# Fitting an antibody to the surface of a TusA family sulfurtransferase

How can antibody loops cover exposed aromatic rings while also satisfying nearby charges and backbone polar groups? That is the problem posed by this site on a sulfurtransferase TusA family protein from a Gammaproteobacteria bacterium. All structures and binding outcomes here are computed predictions, with no experimental measurement behind them.

Target sequence: MNPDKNTLDTIGLLCPIPLIRAQDFVRELAPGTKFLLLASDPGVYYDIPAWCRMHGHELVSVEETQSECVIQMWIQTANKA

Starting antibody Fv: VH: EVQLVESGGGLVQPGGSLRLSCAASGFSDNVINIHWVRQAPGKGLEWVAYIFEEIKKKSYADSVKGRFTISADTSKNTAYLQMNSLRAEDTAVYYCARGSKETFGAFEYWGQGTLVTVSS VL: DIQMTQSPSSLSASVGDRVTITCRASQSIGNSLAWYQQKPGKAPKLLIYSASTLQSGVPSRFSGSRSGTDFTLTISSLQPEDFATYYCQQYNGFKFTSTFGQGTKVEIK

Here is the predicted structure of the unmutated complex.
Amino acid sequence: MNPDKNTLDTIGLLCPIPLIRAQDFVRELAPGTKFLLLASDPGVYYDIPAWCRMHGHELVSVEETQSECVIQMWIQTANKA
Amino acid sequence: EVQLVESGGGLVQPGGSLRLSCAASGFSDNVINIHWVRQAPGKGLEWVAYIFEEIKKKSYADSVKGRFTISADTSKNTAYLQMNSLRAEDTAVYYCARGSKETFGAFEYWGQGTLVTVSS
Amino acid sequence: DIQMTQSPSSLSASVGDRVTITCRASQSIGNSLAWYQQKPGKAPKLLIYSASTLQSGVPSRFSGSRSGTDFTLTISSLQPEDFATYYCQQYNGFKFTSTFGQGTKVEIK
């Protein structure tokens, strides 16, 4: 259970599912909100930046944990609804 | 058509500098995800450096760290390798290469290479 | 750093032979291994990625397999166009680094 409403867990899901989940998740967020995307499919390195460019979101940072091979993407939603 | 084209190779003295370019065209994902791989005459392949501009990631092989700098210009779909303090052992054909969403870090696409010769 | 030990460094074979080339990783890399073919004066060509996935347009006589940190490229029946140098590459997917094996030259007997 993810207690932080600004964290979207897509670990174990294959592309394009993490992107689809991110699109749905952002609809519930106010403009200019930061959220954390967790993923394990490296396809997100291609899908998420393209989606951010298309919709005016900002990919703030990308980090990986060594112990579990988890991709962490901090994303700021566009300032415009 | 998908294409990678290297340029900027040439003859340079030890301690000199060169800047290589890798121009990408025809990629539908508009991603700058470029690796440089070099091959000394008669030798094997050696990975040199990497940039994935869209996620702000760079890395370098230990053999070039501190001497080479990789960068990108997204408006030109081009990656650059700035090579400083060149040594004789940097003499090689320099390829740029990239993967795809499906192959990720395996290089589906390669340029034809540009020769760098470091010699007195 | 992950080291890739490729063997043999060269081999001689005849058309029709089964050829086996191996790479050993110094630590676990999962399935993040690719195989390349390179002919003189040409850029390398991707044959196999993810240890065993055949790249589009590559003949089915090429196959790859993994047992732990040992990886194998097999050519089931060598053809005249297969005389080339072969390289393995590890591509640790989250670290953006890469290492090649030293290569295997496949020559006509």

The prefixes H: and L: mark the antibody's heavy and light chains, each numbered sequentially; unprefixed residues belong to the target.

The site joins a helical face, bearing Pro42, Tyr45, Tyr46, Asp47, Pro49 and Arg53, to a strand running from Leu59 through Glu64. The starting design is the first running best.

## L: phenylalanine 94 to arginine

What happens when a CDR-L3 ring becomes a flexible cation? The variant ranks about level with the start, which remains the running best.

L:Phe94 lies against Glu64 and Cys69. Arginine keeps Cys69 and trades Glu64 for Gln66, hydrogen bonding to its backbone, while H:Lys57 loses its packing on Val62. The gains and losses may cancel.

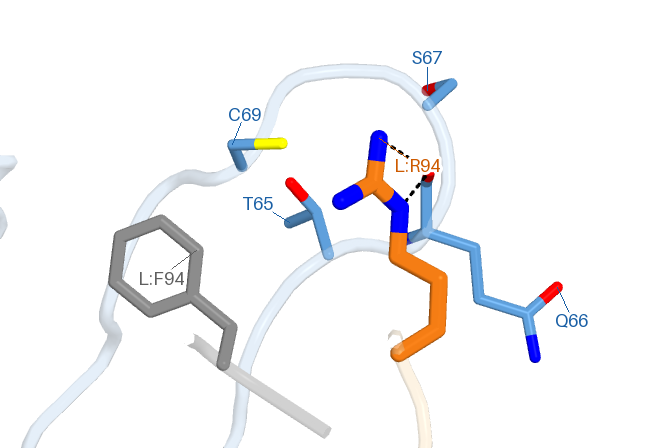
L: phenylalanine 94 to arginine near Gln66 and Cys69, with the old binder overlaid on the new pose, the old side chain gray, the new orange and target residues blue. Here and below, any dashes link polar atoms that lie close in one sampled model; the discussion ignores those that don't recur across predictions.

## H: phenylalanine 52 to isoleucine, H: arginine 98 to methionine, L: phenylalanine 94 to tyrosine

How do changes in CDR-H2, CDR-H3 and CDR-L3 fare together? They are predicted to diminish binding and are dropped.

Beforehand, H:Phe52 rests on Tyr45 and Tyr46, H:Arg98 grazes Tyr46, and L:Phe94 meets Glu64 and Cys69. The variant cannot be placed reliably. Removing the ring between two tyrosines is a plausible cause, but no substitution is isolated.

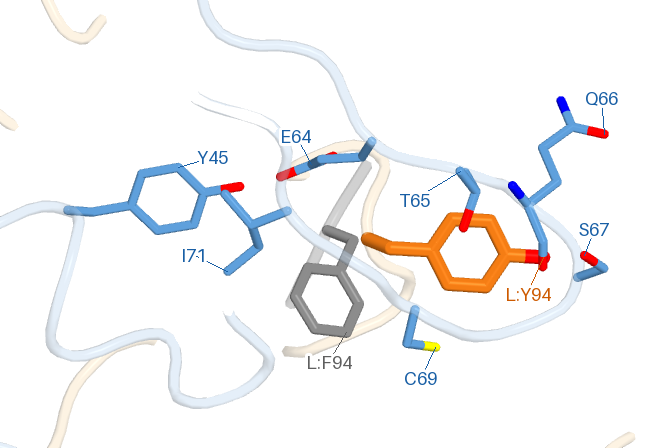
L: phenylalanine 94 to tyrosine near Glu64, Cys69 and Ile71.

## L: glycine 93 to lysine

What does a long side chain do where CDR-L3 has none? The variant ranks higher and becomes the running best.

Glycine only brushes Tyr45. L:Lys93 packs against Pro42 and hydrogen bonds to the Ser40 backbone, while its own backbone bonds to Tyr45. L:Phe94 also gains Glu68. Lysine probably suits this spot by pairing a hydrocarbon stem with a polar tip.

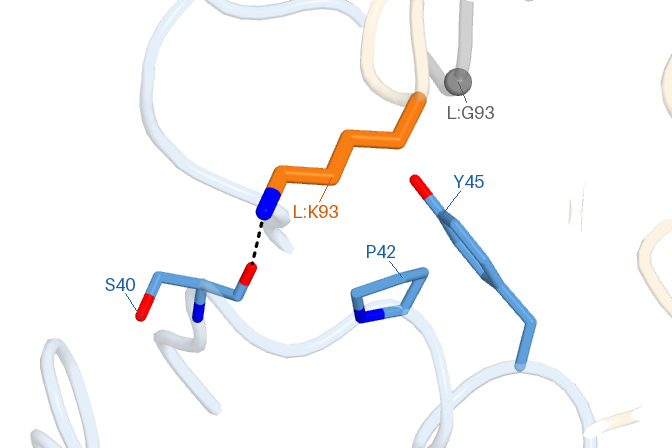
L: glycine 93 to lysine beside Ser40, Pro42 and Tyr45.

## H: serine 100 to threonine

Does one extra methyl group in CDR-H3 matter? It is predicted to boost binding, and joins L:Lys93 in the running best.

By now H:Ser100 makes only glancing contact with Tyr46. Threonine restores a backbone hydrogen bond to it that the starting design has, and H:Lys57 gains a salt bridge with Glu64. The branched side chain may steady the loop.

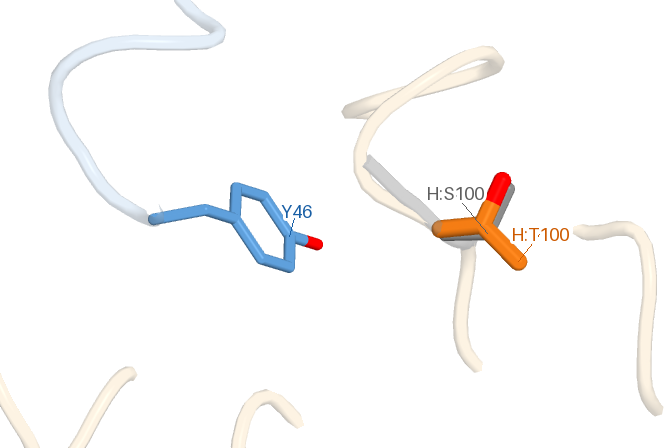
H: serine 100 to threonine beside Tyr46.

## H: isoleucine 55 to tyrosine

How does a larger, aromatic residue fare in CDR-H2? This variant ranks far lower and is set aside.

H:Ile55 nestles against Tyr45, Leu59 and Val62, a hydrophobic patch where helix meets strand. With tyrosine, no dependable pose emerges. The patch may favor a compact, branched hydrocarbon over a long ring.

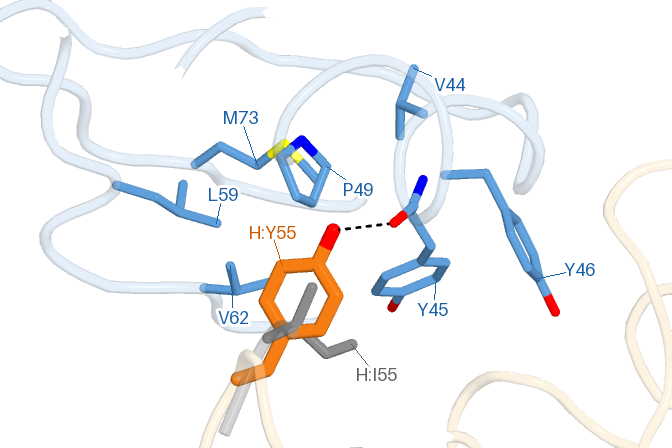
H: isoleucine 55 to tyrosine among Tyr45, Pro49, Leu59 and Val62.

## H: phenylalanine 52 to leucine

Can an aliphatic side chain replace this CDR-H2 ring? The substitution is predicted to diminish binding sharply, so phenylalanine stays.

Phenylalanine spans Tyr45 and Tyr46, whereas leucine reaches only Tyr45. H:Lys57 also lets go of Val62, and H:Lys101 of Cys15. A broad, flat ring seems necessary to cover both tyrosines and seat the neighboring residues.

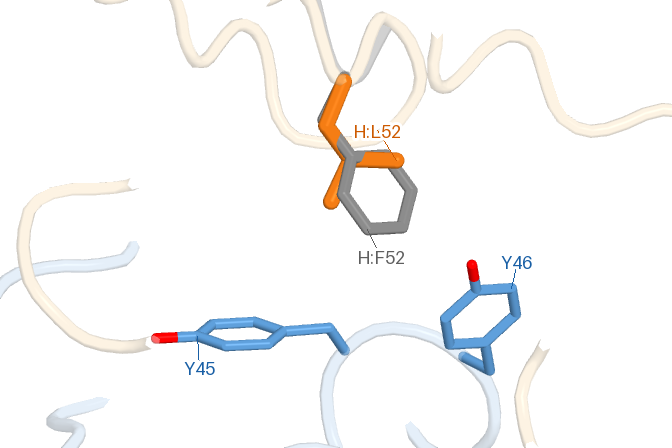
H: phenylalanine 52 to leucine beside Tyr45 and Tyr46.

## H: lysine 101 to tyrosine

What follows from trading a CDR-H3 charge for a phenol? Predicted binding hardly changes, and the running best keeps lysine.

H:Lys101 lies along Cys15, Gly43 and Tyr46 and forms a salt bridge with Asp47. Tyrosine covers the same residues, and both packs on and hydrogen bonds to Asp47. A neutral donor with enough reach can apparently replace the charge.

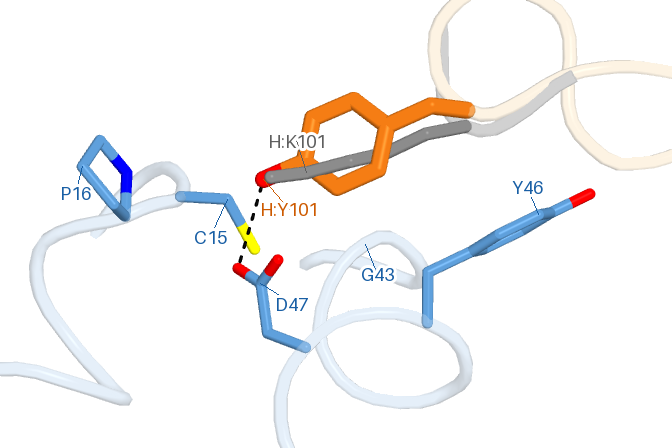
H: lysine 101 to tyrosine near Cys15, Gly43, Tyr46 and Asp47.

## H: asparagine 33 to serine, H: isoleucine 55 to glutamine, L: lysine 93 to isoleucine

What comes of altering CDR-H1, CDR-H2 and CDR-L3 at once? The combination ranks much lower and is not kept.

H:Ser33 lacks asparagine's hydrogen bond to Tyr46. H:Gln55 retains Tyr45 and bonds to its backbone, but abandons Leu59 and Val62. L:Ile93 keeps Pro42 and Tyr45 but has no polar tip for Ser40. Any of these losses could contribute.

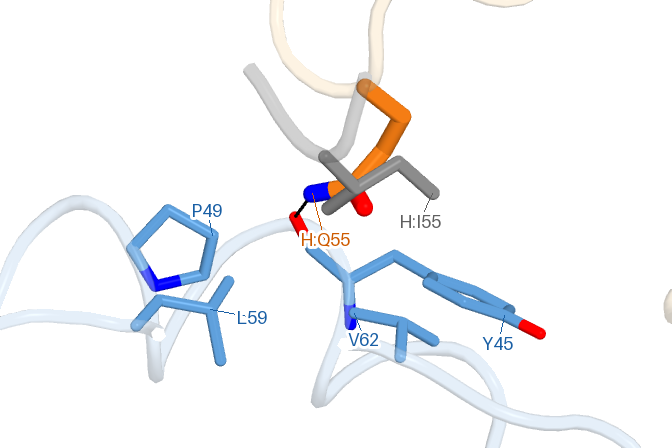
H: isoleucine 55 to glutamine near Tyr45, Leu59 and Val62.

## H: threonine 100 to isoleucine

Can this CDR-H3 position keep its branching and shed its hydroxyl? The change is predicted to diminish binding greatly, and threonine remains.

H:Thr100 hydrogen bonds to Tyr46 through its backbone, and the isoleucine variant has no trustworthy pose. Since serine and threonine both fare better, small size or a hydroxyl may matter for loop shape.

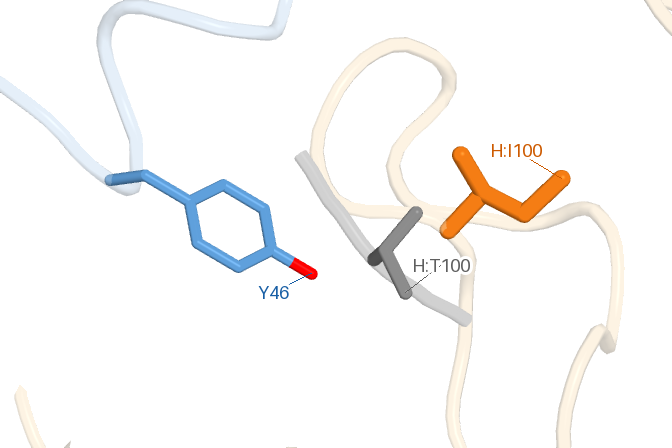
H: threonine 100 to isoleucine near Tyr46, with the variant overlaid on the earlier design's pose.

## H: lysine 101 to tyrosine, L: lysine 93 to leucine, L: lysine 95 to leucine

What if these CDR-H3 and CDR-L3 lysines all become neutral? The variant falls far lower in rank and is discarded.

H:Tyr101 again hydrogen bonds to Asp47, though it misses Cys15. L:Leu93 keeps Pro42 but loses the bonds to Ser40 and Tyr45, and L:Leu95 touches Gln66 in place of lysine's salt bridge with Glu68. Because H:Tyr101 alone makes little difference, suspicion falls on the light-chain pair, without separating them.

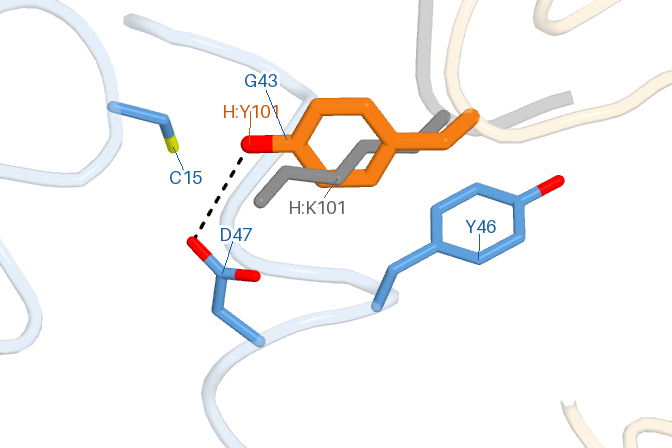
H: lysine 101 to tyrosine near Gly43, Tyr46 and Asp47.

## L: phenylalanine 94 to tryptophan

How does a bigger ring do in CDR-L3? It ranks lower, leaving the running best unchanged.

L:Phe94 now contacts Glu68, Cys69, Val70 and Ile71. Tryptophan keeps Cys69 and Ile71 but shifts toward Glu64 and Gln66, and L:Lys93 loses its hydrogen bonds to Ser40 and Tyr45. The rigid indole may displace the loop in a way that flexible arginine need not.

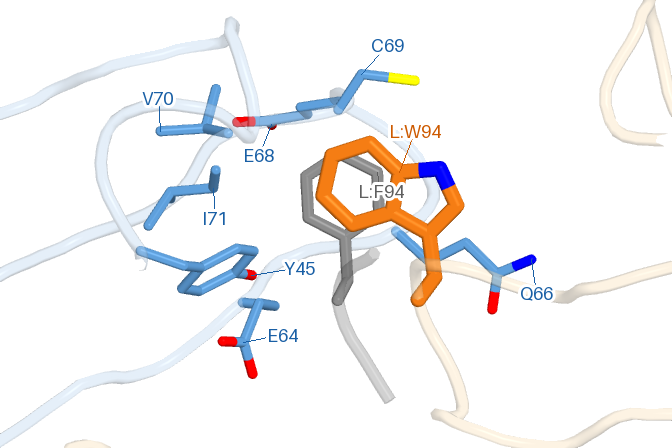
L: phenylalanine 94 to tryptophan near Glu64, Gln66, Cys69 and Ile71.

## H: lysine 56 to histidine, H: glycine 99 to isoleucine, H: phenylalanine 104 to glutamate

What does one CDR-H2 change achieve alongside two in CDR-H3? Together they are predicted to boost binding, and all enter the running best.

H:His56 hydrogen bonds to the Leu59 backbone, where lysine has no stable contact. H:Ile99, like glycine, merely skims Tyr46. H:Glu104 gives up phenylalanine's packing on Pro42 and Tyr45, which L:Phe94 takes over. Meanwhile, H:Val31 and H:Asn33 lose Tyr46, and H:Lys101 loses Cys15. The new bond and the repacking may outweigh these losses, but the credit cannot be divided.

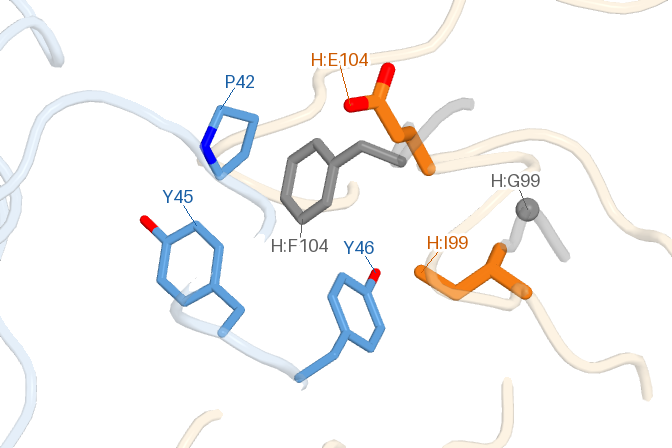
H: phenylalanine 104 to glutamate and H: glycine 99 to isoleucine near Pro42, Tyr45 and Tyr46.

## H: isoleucine 55 to proline

How does a small, cyclic side chain fare here in CDR-H2? The variant ranks far lower, so isoleucine stays.

Isoleucine's contacts with Tyr45, Leu59 and Val62 give way to an uncertain pose. Proline has less reach and restricts the backbone. Taken with tyrosine and glutamine, this suggests that shape matters as well as hydrophobicity.

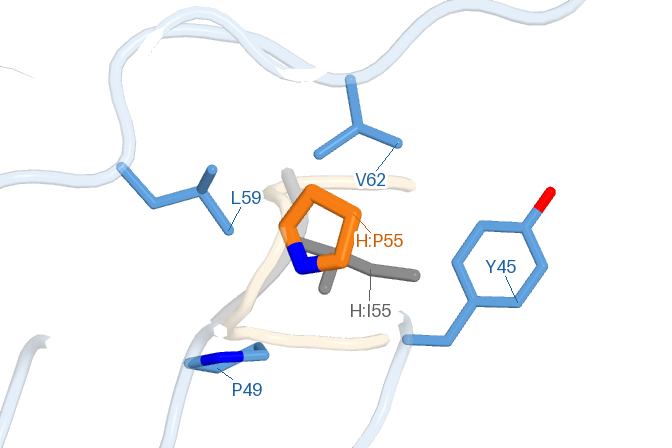
H: isoleucine 55 to proline near Tyr45, Leu59 and Val62, with the variant overlaid on the earlier design's pose.

## H: lysine 57 to tryptophan

What happens when an indole replaces this CDR-H2 amine? The substitution is predicted to diminish binding and is left behind.

H:Lys57 packs on Val62, hydrogen bonds to its backbone and pairs with Glu64. Tryptophan touches both residues but makes neither polar interaction. New contacts elsewhere, including H:Ile55 on Pro49, apparently cannot compensate.

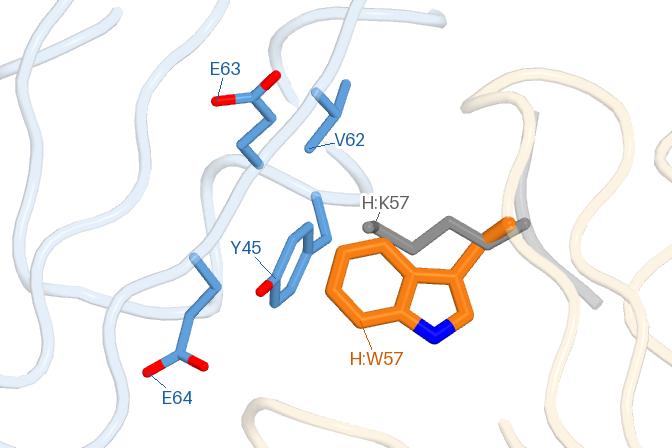
H: lysine 57 to tryptophan beside Val62 and Glu64.

## H: phenylalanine 52 to isoleucine, H: lysine 57 to tryptophan, H: lysine 101 to methionine

How do these nonpolar replacements in CDR-H2 and CDR-H3 combine? They rank far lower, and none is carried forward.

The variant has no reliable pose. It removes the ring on Tyr45 and Tyr46 and the charged partners of Glu64 and Asp47. The result fits the single substitutions at H:52 and H:57, but leaves methionine's share unknown.

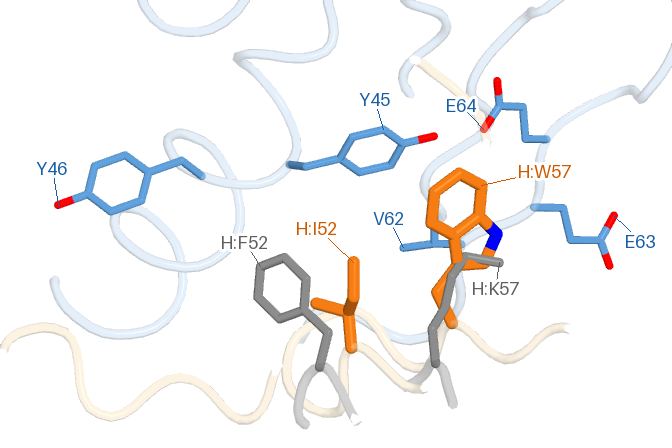
H: lysine 57 to tryptophan and H: phenylalanine 52 to isoleucine near Tyr45, Tyr46, Val62 and Glu64.

## H: glutamate 54 to methionine

What does exchanging a CDR-H2 acid for a thioether do? It is predicted to diminish binding steeply, so glutamate is retained.

Both side chains rest on Pro49, but only glutamate forms a salt bridge with Arg53. Even a restored bond from H:Asn33 to Tyr46 does not rescue the variant, which points to the charge pair as important.

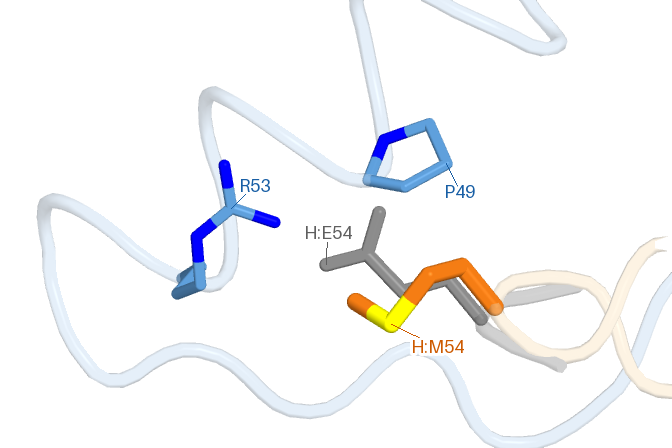
H: glutamate 54 to methionine beside Pro49 and Arg53.

## L: lysine 95 to arginine

Are the two cations interchangeable in CDR-L3? The variant ranks about the same, and lysine stays.

L:Lys95 packs against Glu68 and forms a salt bridge with it, while arginine makes no lasting target contact. The contacts do not explain the tie, though this bridge may contribute little.

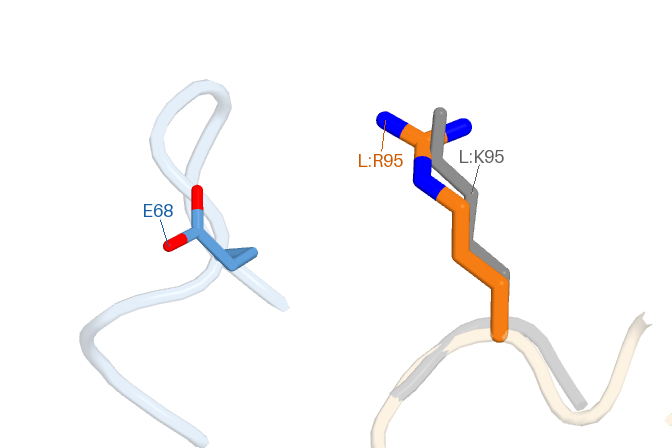
L: lysine 95 to arginine near Glu68.

## The overall best design

The best design carries L:Lys93, H:Thr100, H:His56, H:Ile99 and H:Glu104. It ranks far higher than the start, with moderate confidence in its predicted interface.

Final antibody Fv: VH: EVQLVESGGGLVQPGGSLRLSCAASGFSDNVINIHWVRQAPGKGLEWVAYIFEEIHKKSYADSVKGRFTISADTSKNTAYLQMNSLRAEDTAVYYCARITKETEGAFEYWGQGTLVTVSS VL: DIQMTQSPSSLSASVGDRVTITCRASQSIGNSLAWYQQKPGKAPKLLIYSASTLQSGVPSRFSGSRSGTDFTLTISSLQPEDFATYYCQQYNKFKFTSTFGQGTKVEIK

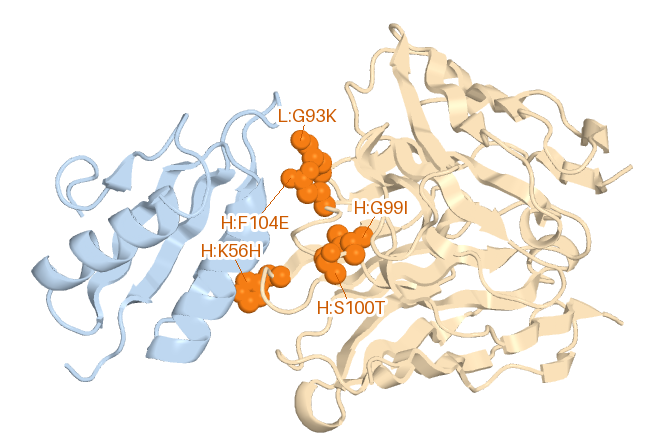
The final complex, with the target pale blue, the binder pale orange and side chains that differ from the start as orange spheres.

## What this target wants from a binder

The predictions favor a closely fitted hydrophobic center: an aromatic H:Phe52 across Tyr45 and Tyr46, and a branched H:Ile55 against Tyr45, Leu59 and Val62. L:Phe94 and L:Phe96 add cover on Tyr45, while L:Lys93, preferred to glycine, rests on Pro42.

Around that center, they favor polar partners: an acid at H:54 for Arg53, lysine at H:57 for Glu64 and the Val62 backbone, and a long hydrogen-bond donor at H:101 for Asp47. H:His56 bonds to the Leu59 backbone, although its own contribution is untested. H:100 does best with small, polar threonine, and the L:Lys95 bridge to Glu68 appears less critical.

The predictions argue against losing the ring at H:52, reshaping H:55, enlarging L:94 to tryptophan, or placing hydrophobic side chains at H:54, H:57 or H:100.